Researcher: The target is an ACT domain-containing protein from Paenibacillus, and the binder is a nanobody.
Target sequence: MRTHVLSILLERRPQALQRVTGLLSRGNVDVERWVLGMGDEKDEWQVVLAIRADNTGLNWLIQRLDRQLEVTTVTCCDWKDPEIREWVSRVTGLPCERED
Starting nanobody, our first working design: QVKLEESGGGLVQAGGSLRLSCAASGRTFRGLDMGWFRQTPGKERELVAAIFSLTGGTHYADSVKGRFTISRDNAKSTVYLQMNSLKPEDTAVYYCAALDLRNFKLYWGPGTQVTVSS

Here is the predicted structure of the unmutated complex.
Amino acid sequence: MRTHVLSILLERRPQALQRVTGLLSRGNVDVERWVLGMGDEKDEWQVVLAIRADNTGLNWLIQRLDRQLEVTTVTCCDWKDPEIREWVSRVTGLPCERED
Amino acid sequence: QVKLEESGGGLVQAGGSLRLSCAASGRTFRGLDMGWFRQTPGKERELVAAIFSLTGGTHYADSVKGRFTISRDNAKSTVYLQMNSLKPEDTAVYYCAALDLRNFKLYWGPGTQVTVSS
């Protein structure tokens, strides 16, 4: 079990949020934080999602999100870069370093 | 694909003020988190201040709280850092940075020198 941070871009439609939250409910993942805001376009939402999951749970979730018509992009944050790690921690409100 | 250009650096006496500016291009400015890092020789870059697009909030390093203010002007695609009550320990190269949370790419400006003399 590790902390993962995802960026999810989706159409700004209530059904899109419903599908994302439905997948989180089924995916056996522990949601620690999520931040919802406007994407680049006024018809787009962006979710920054922090979850705890093992590799199986993470891969299942990403695969299912990629299949949703309303989800345009799913990207997982690479924690290697310390500046990105610091910044993303401030966006999510989680500590800069997380251990299992 | 994001280009950042800083201005406003220079030499100032302790207790003085400077205002840094950073113009962004190449992507919709509203969708970028904007911030400032600084670096002194032999040390890692440290996040000084950030202003977040998704939450609308700000963050400041403890060493600058109450003295520095970050702001953004979406119409001008520009972020500002107002630096007041400057100290010699604020001397550093200041880098404008933009974080695109869609893909977690971090973009850097070329940096501007701020030197605070005693």
All structures and outcomes we discuss are computed; no laboratory affinity measurement stands behind them.

Researcher: Take K105->Y first, numbering straight along the chain. What does K105 do in CDR3?

Modeller: It has no steady contact with the target. The mutant is about as likely to bind as the working design, by the model, so the working design stays as it is. Y105 finds no steady contact either, which fits the flat result.

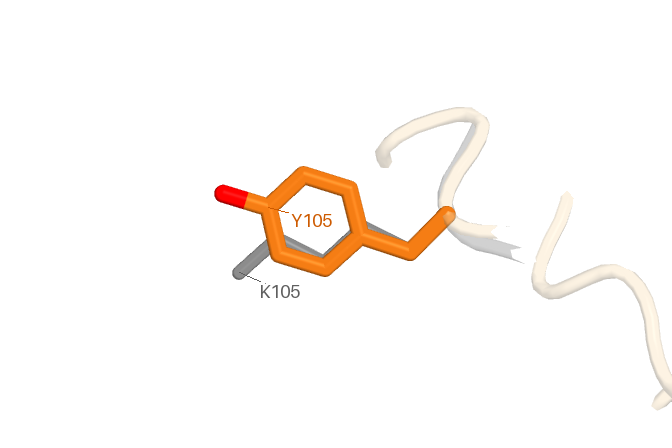
Close-up of K105->Y, with the old side chain in gray and the new one in orange; target residues are blue in these views, but none is close enough to be drawn here. Throughout, dashed lines are the polar contacts of just the one model drawn; the text counts only contacts that most of the models share.

Researcher: Next, a mutant with two substitutions, T28->S in CDR1 and L106->Q in CDR3. T28 only grazes the target's D40, while L106 lies against E83, I84 and W87 of the target. How does the pair fare?

Modeller: It is far less likely to bind, by the model, and is not kept. S28 still grazes D40, but Q106 has only faint contact with E83 and I84. Binder residues F37 and A50 also lose contacts, with E83 and W87 respectively. A polar amide probably suits this greasy spot poorly, though the pair doesn't separate the two effects.

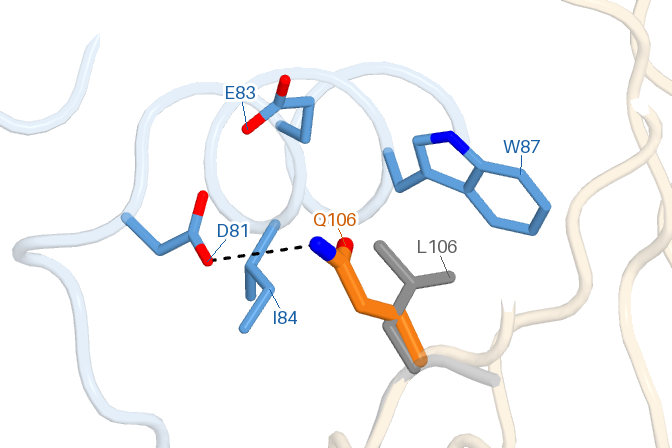
Close-up of L106->Q beside target residues D81, E83, I84 and W87.

Researcher: What about L106->I together with L99->V? Both are in CDR3, and L99 rests on the target's W87.

Modeller: By the model, this mutant is more likely to bind, and it becomes the working design. V99 stays against W87, and I106 keeps I84 but gives up E83 and W87. Binder L47 picks up W87 as A50's neighbor A97 lets it go. Both positions stay hydrophobic, but the contacts don't clearly explain the gain or say which substitution brings it.

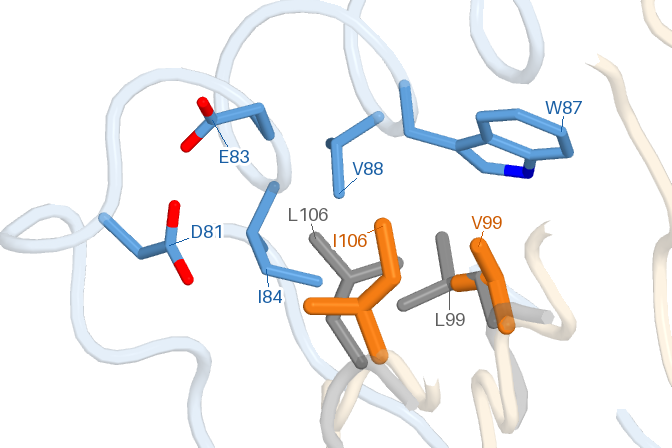
Close-up of L106->I and L99->V beside target residues D81, E83, I84, W87 and V88.

Researcher: R102, also in CDR3, forms a salt bridge with D40 in a target loop, touches L9, and makes a backbone hydrogen bond to T75. What does R102->F do?

Modeller: The model rates the mutant less likely to bind, and R102 stays. F102 touches L9 and T73, but the salt bridge and the backbone hydrogen bond are both gone. Losing those polar links may outweigh the added aromatic surface.

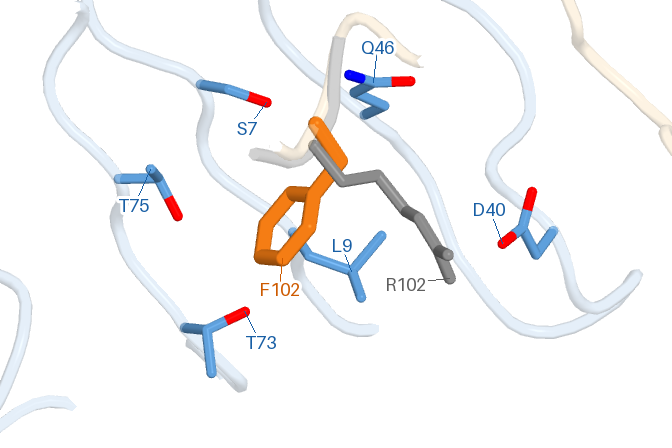
Close-up of R102->F beside target residues S7, L9, D40, Q46, T73 and T75.

Researcher: And G31->A in CDR1, where the glycine just grazes D40?

Modeller: There is no real change: the mutant is about as likely to bind, by the model, and the working design stands. A31 does settle against D40, but a single methyl group probably adds too little to matter.

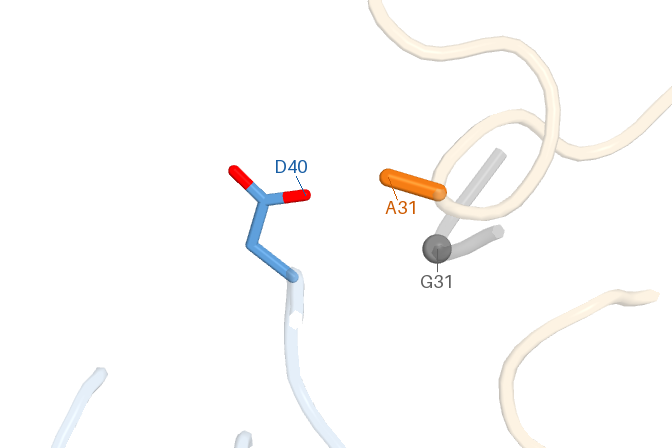
Close-up of G31->A beside target residue D40.

Researcher: Now two CDR2 substitutions at once, F52->L and H59->W. F52 covers W87, R90 and V91 on the target's helix, and H59 sits on R90.

Modeller: That mutant is far less likely to bind, by the model, and is dropped. L52 keeps only V91. W59 contacts R90 and V91, and its side chain hydrogen-bonds to R90's backbone. Elsewhere, L101 loses V91 and F104 loses V88, so the bulky new ring may come at the cost of contacts in CDR3.

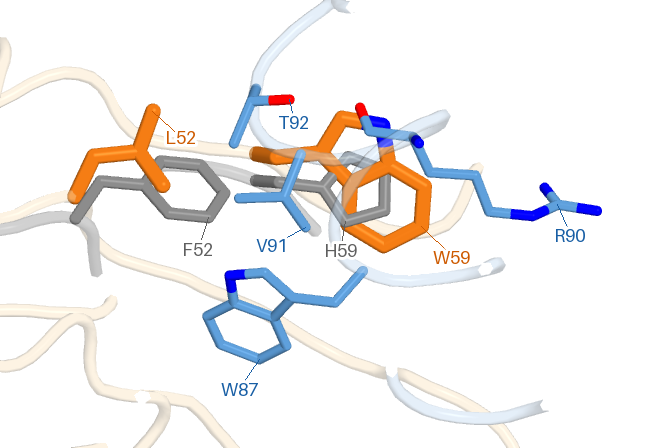
Close-up of F52->L and H59->W beside target residues W87, R90, V91 and T92.

Researcher: Then F52->L alone, with H59 left in place?

Modeller: It is still less likely to bind, by the model, though the drop is smaller than for the pair. The working design keeps F52. L52 again holds V91 but not W87 or R90, as expected if a smaller side chain without a ring covers less of the helix. The comparison also suggests that H59->W does further harm when added to L52.

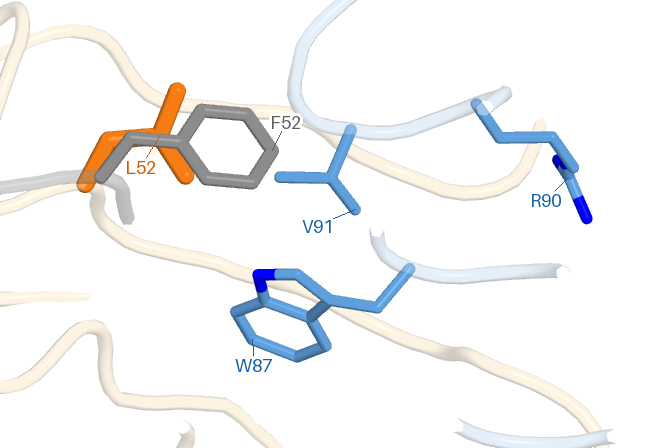
Close-up of F52->L beside target residues W87, R90 and V91.

Researcher: Consider G35->P in CDR1 with F104->W in CDR3. G35 grazes W87. F104 is buried among V5, L6, S7, T75, C76, C77 and V88 of the target.

Modeller: The mutant is less likely to bind, by the model, so neither substitution is carried forward. P35 now rests on W87, and W104 keeps most of F104's neighbors and adds a hydrogen bond to T75. However, binder F37 loses both E83 and W87. Tryptophan may be too large for the pocket, or the proline may disturb the framework; the pair can't tell us which.

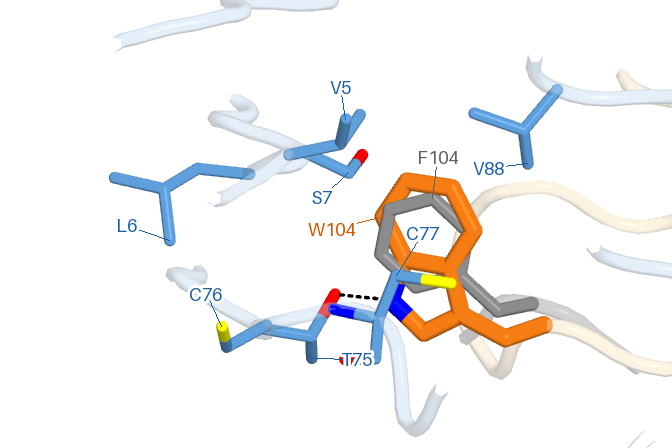
Close-up of F104->W beside target residues V5, L6, S7, T75, C76, C77 and V88.

Researcher: What if that phenylalanine becomes small and polar, in F104->T with L101->T? L101 touches V91 and makes a backbone hydrogen bond to S7.

Modeller: By the model, the double mutant is far less likely to bind, and the working design is unchanged. Its predicted placement is too uncertain for new contacts to be read. Two hydrophobic side chains are lost at once, which plausibly strips much of the grip on the target's strands.

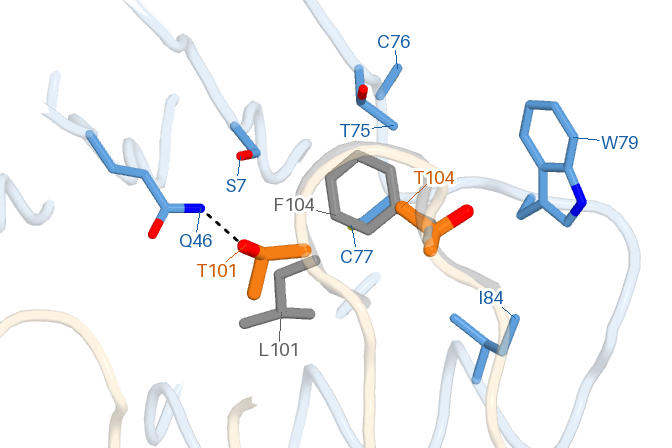
Close-up of F104->T and L101->T beside target residues S7, Q46, T75, C76, C77, W79 and I84.

Researcher: D33 in CDR1 touches W87 and hydrogen-bonds to it. Does D33->E, one carbon longer with the same charge, change anything?

Modeller: Yes, the mutant is more likely to bind, by the model, and E33 enters the working design. E33 still lies against W87, yet the hydrogen bond is absent from this predicted structure. The contacts therefore don't explain the gain.

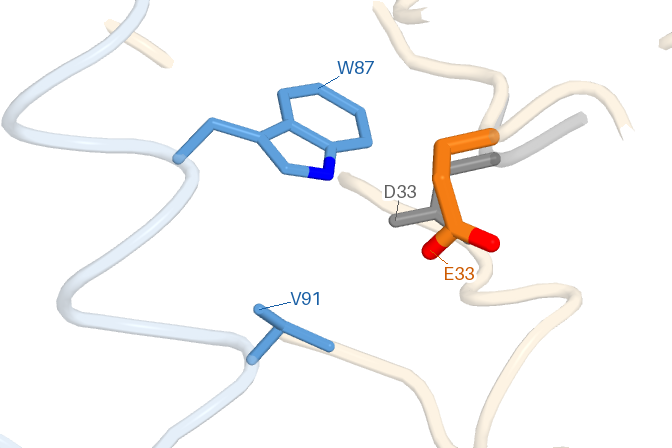
Close-up of D33->E beside target residues W87 and V91.

Researcher: Next come A50->V in CDR2 and L101->P in CDR3. A50 sits on W87; L101 touches V91 and makes backbone hydrogen bonds to S7 and Q46.

Modeller: This mutant is far less likely to bind, by the model, and is set aside. No dependable placement emerges, so the new contacts stay unknown. Proline lacks the backbone N-H of other residues and is rigid, so it may spoil L101's backbone pairing, but A50->V could contribute too.

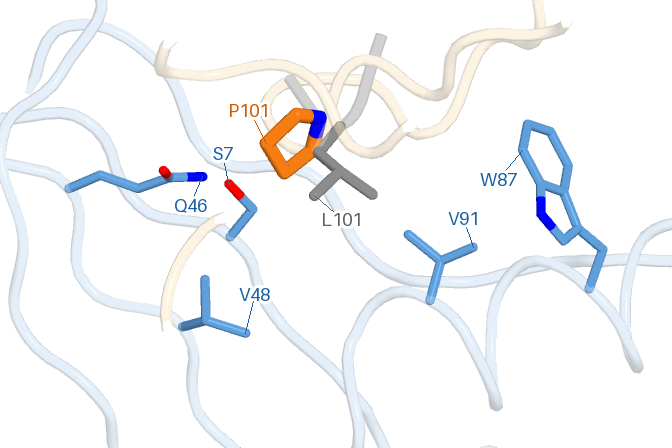
Close-up of L101->P beside target residues S7, Q46, V48, W87 and V91.

Researcher: F104->Y keeps the ring and adds a hydroxyl. It comes with T28->R, at the position that grazes D40. Is that gentler on the pocket?

Modeller: Not in the prediction: the mutant is far less likely to bind, by the model, and F104 stays. Y104 keeps much of the old contact, loses V5, gains I84, and its side chain hydrogen-bonds to the backbone of L6 and S7. R28 still only grazes D40. Burying a hydroxyl in a mostly hydrophobic pocket may cost more than those bonds return, though T28->R can't be excluded.

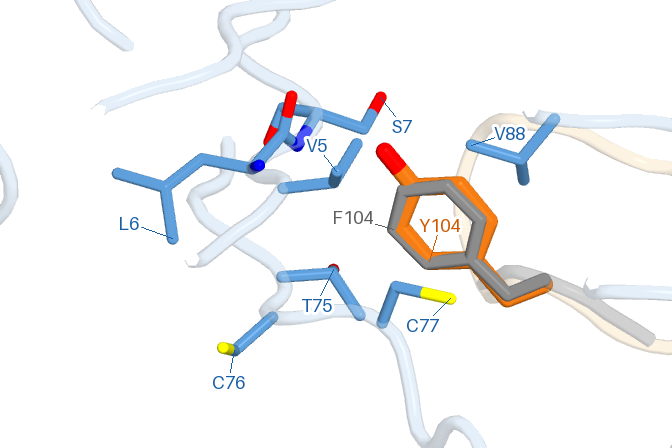
Close-up of F104->Y beside target residues V5, L6, S7, T75, C76, C77 and V88.

Researcher: Try I106->Q with R30->K. I106 touches I84, and R30 in CDR1 grazes G39 and D40.

Modeller: The model makes this mutant far less likely to bind, and I106 remains. Q106 still touches I84 and even gains a hydrogen bond to W87, while K30 just brushes D40. Binder L47 and A50 both lose W87. Glutamine's polarity is again the likelier problem, since R30 has so little contact to lose.

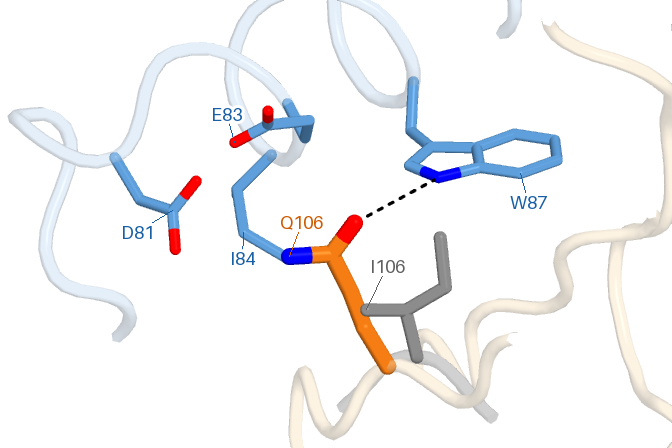
Close-up of I106->Q beside target residues D81, E83, I84 and W87.

Researcher: L54 in CDR2 nestles among V35, G37, Q46, V48 and V91 of the target. What follows from L54->R?

Modeller: The mutant is far less likely to bind, by the model, so L54 stays. Its placement is not predicted with confidence. A charged side chain is probably a poor match for a site lined largely by valines.

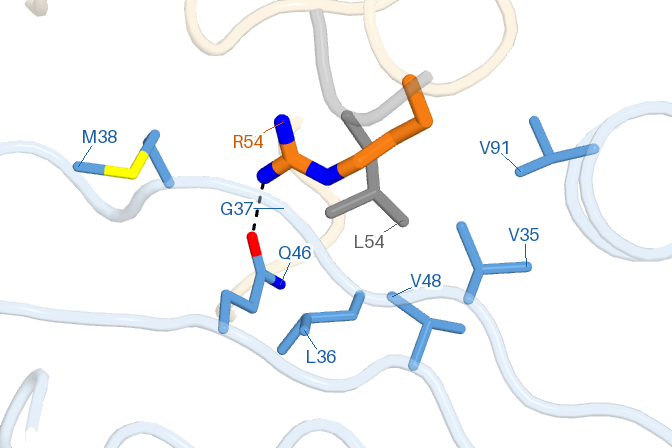
Close-up of L54->R beside target residues V35, L36, G37, M38, Q46, V48 and V91.

Researcher: And the opposite charge, L54->D, alongside T55->R? T55 grazes V35 and V91.

Modeller: That mutant too is far less likely to bind, by the model, and is not kept. Again there is no reliable placement. Negative charge seems no better suited to the valines than positive, although T55->R may share the blame.

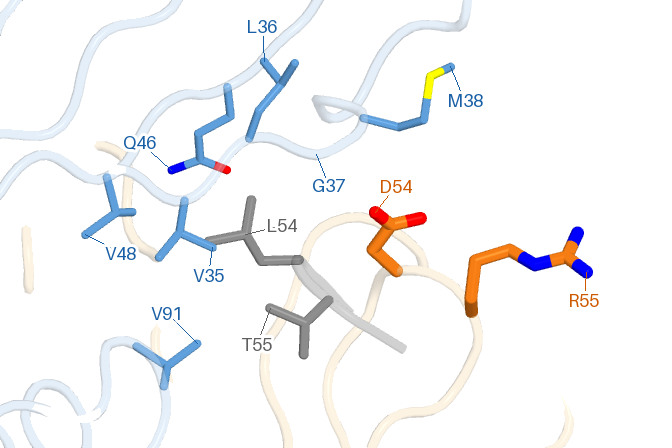
Close-up of L54->D and T55->R, with the mutant laid onto the earlier design's pose, beside target residues V35, L36, G37, M38, Q46, V48 and V91.

Researcher: F52->L returns, now with R102->T and with E33 in the background. F52 covers W87, R90 and V91; R102 has its salt bridge to D40, contact with L9 and backbone hydrogen bond to T75.

Modeller: This time the mutant is more likely to bind, by the model, and becomes the working design. L52 keeps W87 and R90. T102 gives up the salt bridge but retains L9 and the backbone hydrogen bond to T75, which F102 lost. E33 also regains a hydrogen bond to W87. Keeping that backbone link may help, but the two substitutions aren't separated.

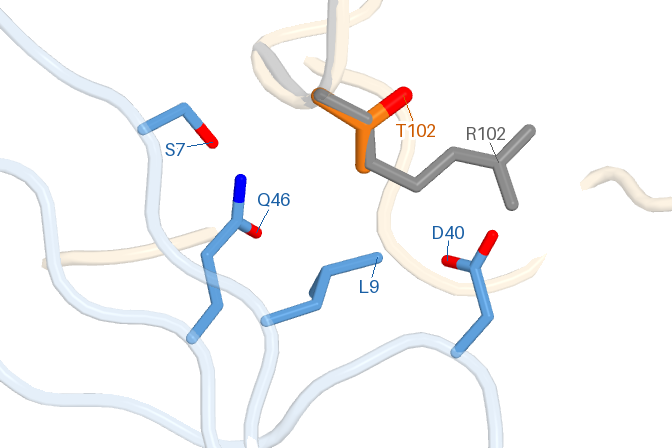
Close-up of R102->T beside target residues S7, L9, D40 and Q46.

Researcher: Last, G31->R with V99->R. G31 grazes D40, and V99 rests on W87.

Modeller: The mutant is far less likely to bind, by the model, and the working design holds. The placement is unreliable. Arginine at 99 replaces a compact hydrophobic contact with a long charged chain, a plausible cause, but G31->R is untested alone.

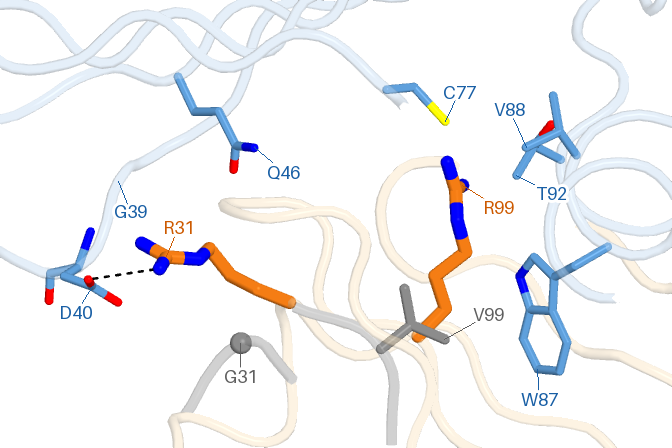
Close-up of V99->R and G31->R beside target residues G39, D40, Q46, C77, W87, V88 and T92.

Researcher: So which design comes out on top?

Modeller: The one carrying D33->E, F52->L, L99->V, R102->T and L106->I. It is far more likely to bind than the starting design, by the model.
Final design: QVKLEESGGGLVQAGGSLRLSCAASGRTFRGLEMGWFRQTPGKERELVAAILSLTGGTHYADSVKGRFTISRDNAKSTVYLQMNSLKPEDTAVYYCAAVDLTNFKIYWGPGTQVTVSS

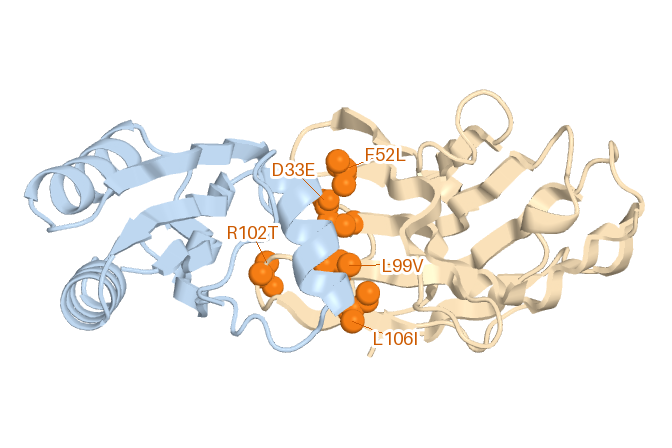
The whole final complex, with the target in pale blue, the binder in pale orange, and the side chains that differ from the start as orange spheres.

Researcher: What does this target want from a binder?

Modeller: The predictions favor a hydrophobic surface that covers W87 and its helix and reaches the neighboring strands. At binder position 54, they favor leucine among the target's valines; both mutants with a charge there fare far worse. At 104, they favor phenylalanine: tryptophan, tyrosine and threonine all do worse, though each arrives with a partner. L101 also looks worth keeping, with the same caution about paired substitutions.

Researcher: And the rest of the interface?

Modeller: At 106, leucine or isoleucine is favored over glutamine, which fails with two different partners. At 99, a compact hydrophobic residue facing W87 looks suitable, and arginine looks risky. At 33, glutamate is favored over aspartate, for reasons the contacts don't show. Position 52 depends on context: leucine does worse alone, but better alongside T102 and E33. At 102, the salt bridge to D40 seems dispensable in that setting, while phenylalanine is disfavored. Keep H59, since tryptophan appears to deepen the loss when paired with L52. Positions 31 and 105 tolerate the small or peripheral changes K105->Y and G31->A, but offer no predicted gain. Above all, avoid putting charge or extra polarity into the hydrophobic contacts, even where a new hydrogen bond looks appealing.